Engineer: The target is a YceI family protein from Aldersonia, and the binder is a 71-residue minibinder.

Target sequence: MTELTTTAAQPVASGRWTIDCTESTATFAVRDLGRTVNGSVPVSSGEICFDRDGRLVSVCGTVDLAAIDTGNQRRDKDLRNPRFLDLDTHSSARFVADEITPDSDGWAVAGTLTMRGTPVPVCFHAHRDPEVSGLVVRAEARVDRREFGIRAPRVLIGHTITMRISATLVPAP

Starting binder: MSSRETAEEEERERLYNELKAEIWETGEEADYYIDKIEENAKNGEFNRSDMITLVELFFKIMYLLFLIRQL

Folding the sequences together gives this model.
Amino acid sequence: MTELTTTAAQPVASGRWTIDCTESTATFAVRDLGRTVNGSVPVSSGEICFDRDGRLVSVCGTVDLAAIDTGNQRRDKDLRNPRFLDLDTHSSARFVADEITPDSDGWAVAGTLTMRGTPVPVCFHAHRDPEVSGLVVRAEARVDRREFGIRAPRVLIGHTITMRISATLVPAP
Amino acid sequence: MSSRETAEEEERERLYNELKAEIWETGEEADYYIDKIEENAKNGEFNRSDMITLVELFFKIMYLLFLIRQL
């Protein structure tokens, strides 16, 4: 008797899958004077695509930076400033994958994150959540805020933004 | 809300922004000294004056943060 243990907890249907924005999260963390500041931004759109062999072949997504929430209203107001996120001009951040490589439990999704009008190469390490019957993908990436022109003293604010995505996906119509 | 209360809130916001700017500038100066001390350490060198200055800048940052919390 051979039971295939499918690490292909892939739901299998090839084609396009769209993000359920209400069931998906985008969060981030940054160091501030020895403490971690955590925040969230709403996901406004997203899509992934699987080919007929079950390979992940495209990924894109957009978040609404204007609705950023770090749990501190003064900080959130400050982040809107052109010195920081420049949200009156650049209210969203968008990621588009350039190259997707499978790895042991998921994918390395190398692409371009555009924030503050500046495209920066970023690689998300993503995997399907095996505990869920539907399609949920969890991903993490790190980026240096200075690549977007966000300058701040290192003694006050760390360079590294750690980003985490939990994407609940449904088949596209 | 009275005109006096509105004026007091505007003055508080103005002072907050001024303190934030000073914290920022002090932080940039601290970064400069951290870089200088780290570079000297790579060459086996230590400048006590640089270290004293850095400590003073950290105390200034802590004091400015205390002042902001009073607002």

What does the site look like?

Analyst: All structures and outcomes here are computed predictions, not measurements. The site centres on a target loop where nonpolar Ala152, Pro153, Val155 and Leu156 surround Arg154. The binder's first helix lays Ile23, Trp24, Asp31, Ile34 and Asp35 against it, while Glu13, Tyr16 and Lys20 reach target Lys77, Arg74 and Asp78, respectively. The second helix touches target Leu33 and Leu156.

Engineer: Each round is compared with the reference, the best design so far. With Ile61 to Arg, would the binder hold the target more firmly?

Analyst: No, far less firmly, the prediction says. Ile61, on the second helix, rests against target Leu156, and with arginine no reliable complex emerges. A charge probably suits that greasy spot poorly. The starting design remains the reference.

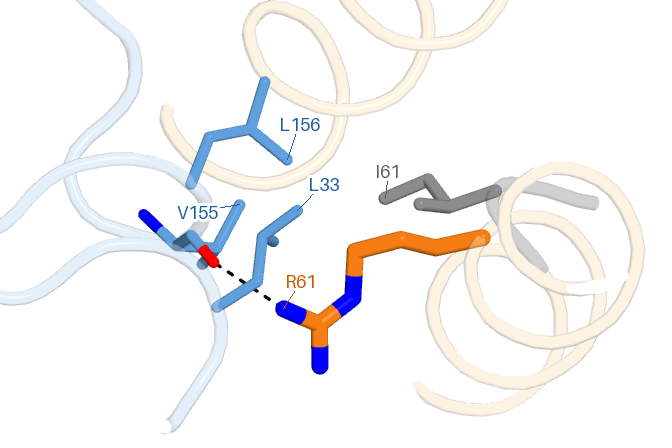
Binder Ile61 to Arg, with the old side chain gray, the new one orange, and target Leu33, Val155 and Leu156 blue. Only one of the repeated predictions is pictured each time, with dashes for its possible hydrogen bonds; only those that persist from model to model count as bonds in the text.

Engineer: Does the Ile68 to Leu variant bind more tightly or more loosely?

Analyst: Neither; it is predicted to bind about as well. Neither side chain makes lasting contact from this second-helix position. Binder Lys20 loses its salt bridge to target Asp78 at no evident cost. The mutation is not kept.

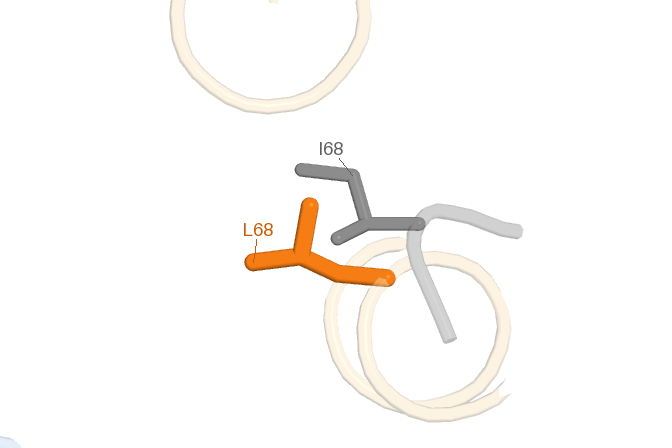
Binder Ile68 to Leu, with no target residue near enough to draw.

Engineer: Tell me if combining Gly27 to Ala, Leu65 to Arg and Ile68 to Leu compromises binding.

Analyst: It doesn't; it strengthens predicted binding, and all three carry forward. On the first helix, Gly27 only grazes target Pro153, Val155 and Leu156, whereas alanine's methyl settles against Pro153 and Leu156. On the second, Arg65 keeps leucine's contact with target Leu33 and adds a salt bridge to neighbouring Asp32. Leu68 stays out of contact.

Elsewhere, binder Asp31 gains a backbone hydrogen bond to target Arg154, and binder Ile61 leaves target Leu156. Filling a small gap and pairing charges could both help, but neither is tested alone.

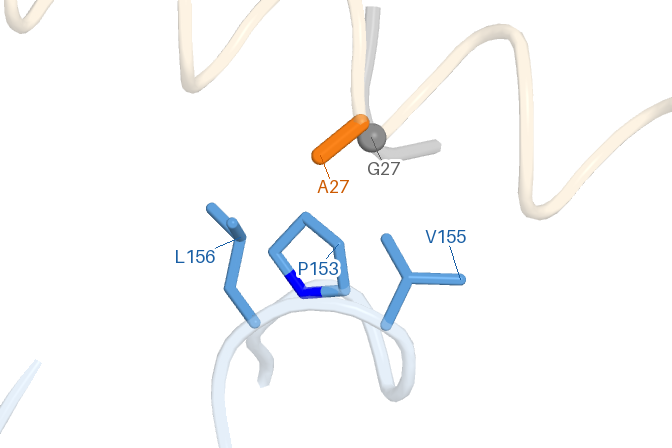
Binder Gly27 to Ala beside target Pro153, Val155 and Leu156.

Engineer: Do Asp31 to Tyr, Asp35 to Gln and Arg65 to Ser together reduce affinity?

Analyst: Yes, they sharply reduce the expected affinity, and are dropped. In the reference, Asp31 and Asp35 both form salt bridges with target Arg154. Asp31 also hydrogen-bonds to that residue's backbone and leans on Pro153, while binder Arg65 pairs with target Asp32. The variant has no dependable placement. Losing those charge pairs is a plausible cause, though the blame cannot be divided.

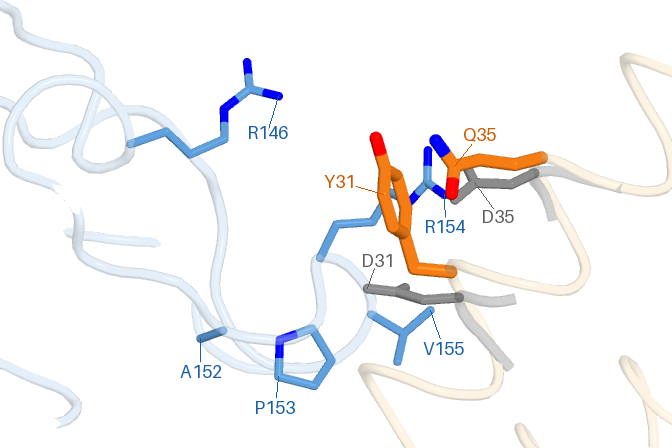
Binder Asp31 to Tyr and Asp35 to Gln, overlaid on the earlier pose near target Pro153, Arg154 and Val155.

Engineer: Choose a label for Arg12 to Tyr, Ala27 to Met and Arg65 to Gln: beneficial, detrimental or neutral.

Analyst: Detrimental to predicted binding, and heavily so. Arg12 has no stable partner, but Ala27 sits against target Pro153 and Leu156, where methionine may be too large. Glutamine at 65 also gives up the charge facing target Asp32. With no trustworthy complex to inspect, both explanations remain inferences. The reference stands.

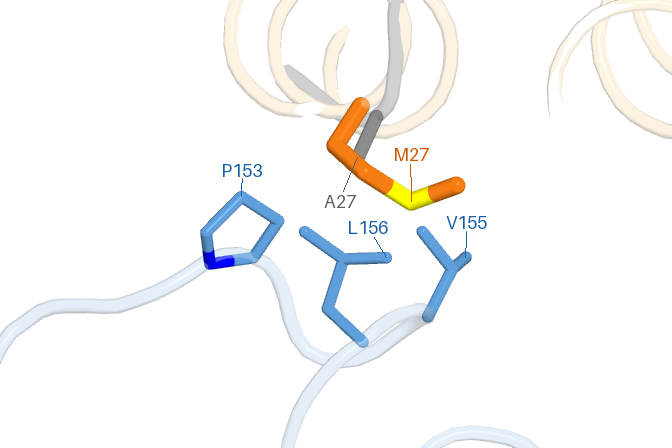
Binder Ala27 to Met, overlaid on the earlier pose near target Pro153, Val155 and Leu156.

Engineer: Would Tyr16 to Trp, Trp24 to Gln and Leu71 to Glu give a firmer hold?

Analyst: No, the modelled hold is far weaker, and none is kept. In the reference, Trp24 spreads its ring across target Arg83, Phe84, Ala152 and Pro153, Tyr16 lies against target Arg74, and terminal Leu71 has no regular contact. The variant finds no convincing position. I suspect the loss of Trp24, since a smaller, polar glutamine cannot cover that surface, but the mutation is not isolated.

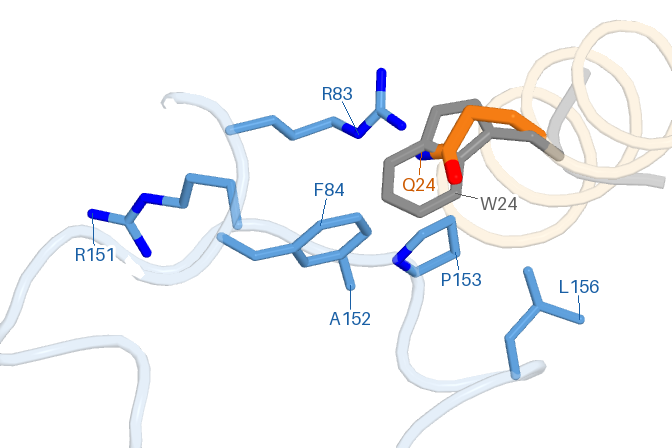
Binder Trp24 to Gln among target Arg83, Phe84, Ala152 and Pro153.

Engineer: Does Ile34 to Leu bind more tightly or more loosely than the reference?

Analyst: More tightly, by prediction, so it carries forward. Both side chains lie against target Arg154 from the first helix, and binder Asp31 actually loses its salt bridge and a backbone hydrogen bond to that arginine. The contacts don't explain the gain. Leucine's shape or its greater preference for helices may contribute.

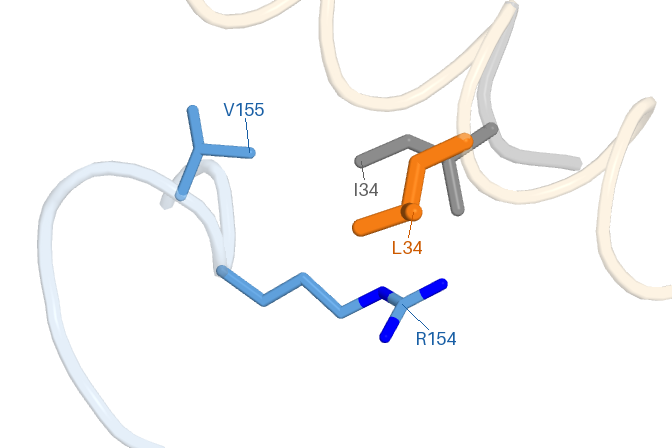
Binder Ile34 to Leu beside target Arg154 and Val155.

Engineer: Tell me if Leu15 to Met compromises binding.

Analyst: No, computed binding is intact, at about the same level. This first-helix position does not engage the target with either side chain. The reference keeps leucine.

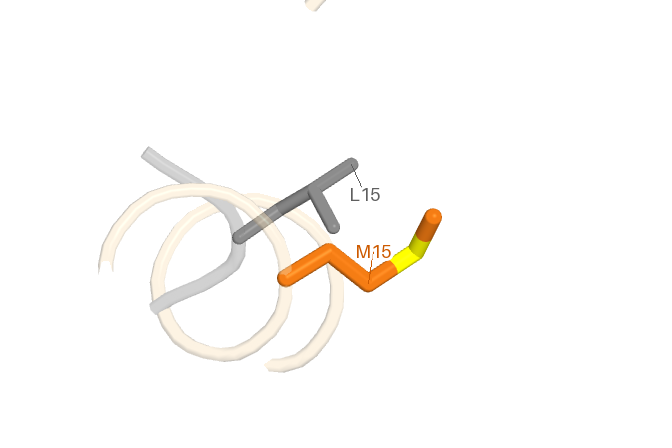
Binder Leu15 to Met, with no target residue in drawing range.

Engineer: Does Glu38 to Asp reduce affinity?

Analyst: Yes, it reduces predicted affinity, so Glu38 stays. This first-helix glutamate forms a salt bridge with target Arg154, and so does aspartate, although its shorter reach may make the geometry poorer. Farther away, binder Glu13 loses its bridge to target Lys77. The contacts leave the cause unsettled.

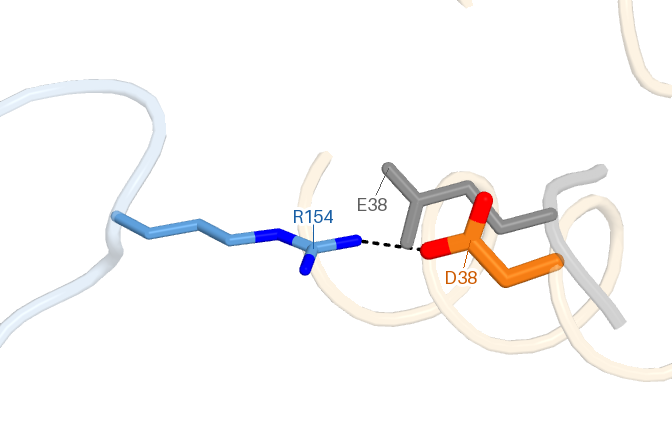
Binder Glu38 to Asp beside target Arg154.

Engineer: Beneficial, detrimental or neutral: Glu13 to Thr, Ala30 to Leu and Asp35 to Ser?

Analyst: Strongly detrimental in the prediction, and all are discarded. Threonine loses Glu13's salt bridges to target Arg74 and Lys77. Serine merely brushes target Arg154, where Asp35 makes a salt bridge, and binder Leu34 slips off that arginine too. Leu30 touches target Val155, as alanine does.

New packing, of binder Trp24 on target Leu156 and binder Asp31 on target Val155, does not compensate. The looser grip on Arg154 may be responsible, but any of these first-helix mutations could contribute.

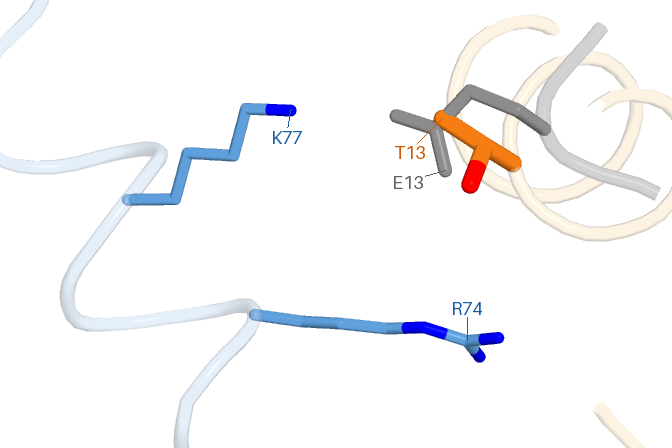
Binder Glu13 to Thr near target Arg74 and Lys77.

Engineer: With Ser2 to Phe, would the binder hold on more firmly?

Analyst: No, it is expected to hold about as firmly as before. The position lies in the binder's opening loop, where neither residue settles on the target. Serine stays.

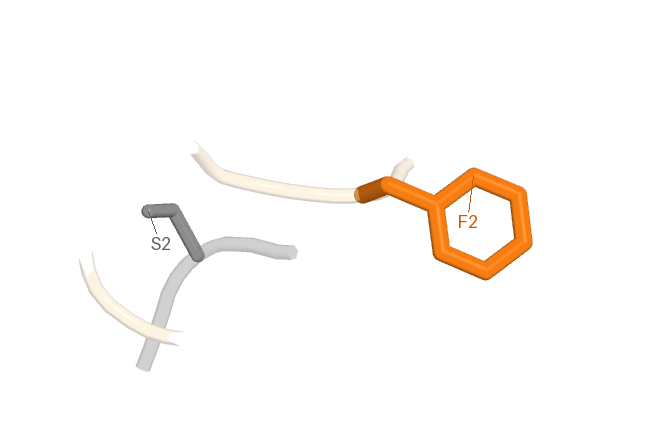
Binder Ser2 to Phe, with the old binder overlaid on the new pose and no target residue close enough to show.

Engineer: Is binding tighter or looser with Glu10 to Lys, Tyr16 to Arg and Ile52 to Arg?

Analyst: Neither; modelled binding is about the same. Positions 10 and 52 lack steady contacts before and after. Arg16 replaces tyrosine's packing on target Arg74 with a nearby positive charge, and binder Glu13 loses its bridge to target Lys77. Like charges repel, so the tolerance suggests this edge of the site contributes little. The reference is unchanged.

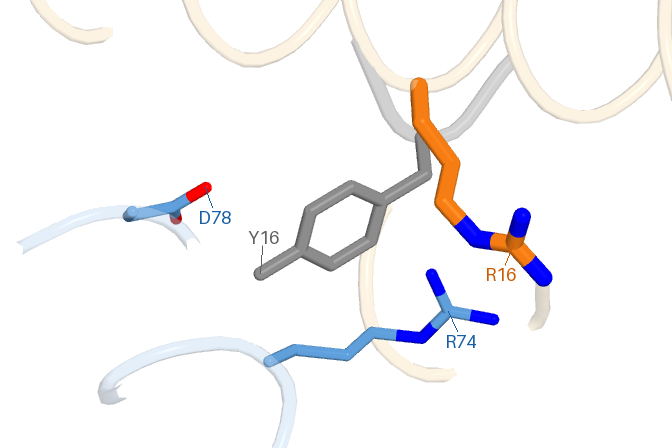
Binder Tyr16 to Arg near target Arg74 and Asp78.

Engineer: Tell me if Glu22 to Met compromises binding.

Analyst: No, predicted binding is essentially unchanged. Neither residue engages the target from this first-helix position. Binder Glu13 again parts from target Lys77, which makes that loss a weak explanation for the Glu38 to Asp result. Methionine is not adopted.

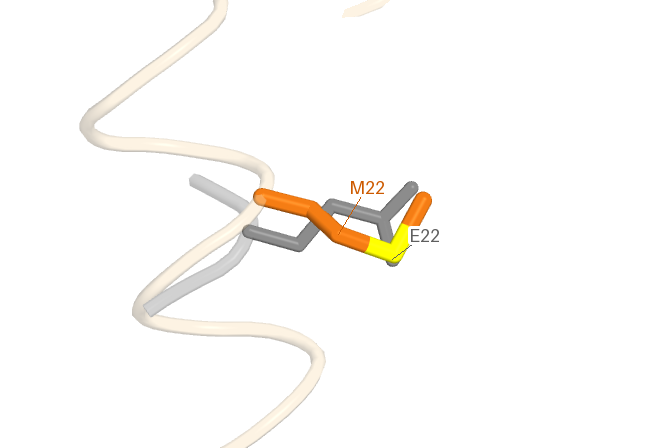
Binder Glu22 to Met, with no target residue near enough to show.

Engineer: Do Glu22 to Met, Glu39 to Arg and Arg69 to Ser reduce affinity?

Analyst: No, they leave computed affinity about as it is. Positions 22 and 39 on the first helix and 69 on the second have no lasting target contact in either design, which probably explains why their charges can change. None carries forward.

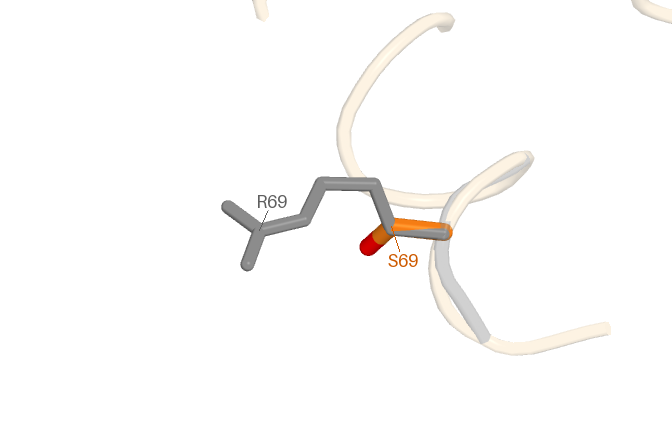
Binder Arg69 to Ser, with no target residue close enough to draw.

Engineer: Choose a label for Tyr16 to Arg, Met51 to Arg and Met62 to Ile: beneficial, detrimental or neutral.

Analyst: Beneficial to predicted binding, and this becomes the reference. Arg16 again trades packing on target Arg74 for a like charge beside it. On the second helix, position 51 stays out of contact, and Ile62 only skims target Leu33, which Met62 rests against.

Binder Trp24 gains contact with target Arg151, while binder Glu13 loses its bridges to target Arg74 and Lys77, and binder Arg65 comes off target Leu33. Broader tryptophan packing may help, but these contacts don't clearly explain the gain, and no single mutation earns the credit.

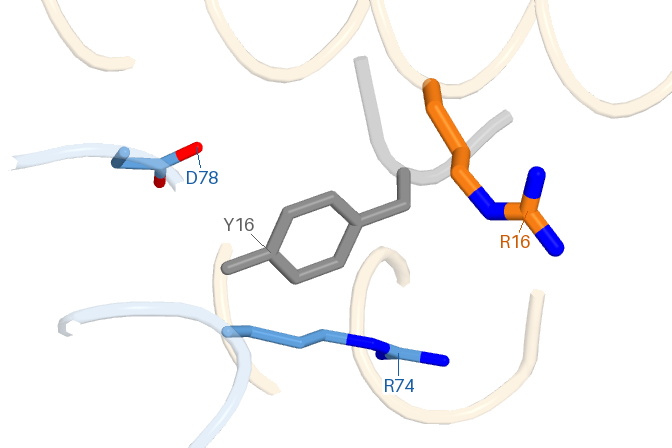
Binder Tyr16 to Arg alongside target Arg74 and Asp78.

Engineer: Which design is best overall?

Analyst: That one, with a confidently modelled interface and far better predicted binding than the start. It carries Tyr16 to Arg, Gly27 to Ala, Ile34 to Leu, Met51 to Arg, Met62 to Ile, Leu65 to Arg and Ile68 to Leu.

Final binder: MSSRETAEEEERERLRNELKAEIWETAEEADYYLDKIEENAKNGEFNRSDRITLVELFFKIIYLRFLLRQL

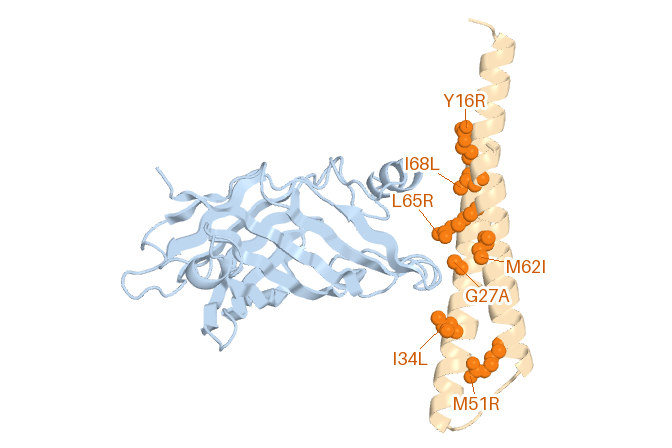
The final complex, with the target pale blue, the binder pale orange and side chains that differ from the start as orange spheres.

Engineer: What does this target want from a binder?

Analyst: The predictions favor a helix fitted closely to the target's nonpolar loop. That means a broad aromatic at binder position 24, small Ala27 against target Pro153 and Leu156, and nonpolar Ile23 and Ala30 alongside. Around target Arg154, they favor Asp31 hydrogen-bonding to the loop's backbone, leucine at 34, and the acids Asp35 and Glu38. Single mutations support leucine over isoleucine at 34 and glutamate over aspartate at 38. On the second helix, hydrophobic Phe58 and Ile61 cover target Leu33, and Arg65 pairs with target Asp32.

They argue against arginine at 61. Less certainly, because the mutations come in groups, they also disfavor bulk at 27, a smaller polar residue at 24, and removing the charges at 31, 35 and 65. Contacts with target Arg74 and Lys77 appear dispensable, and mutations confined to positions off the interface make little predicted difference.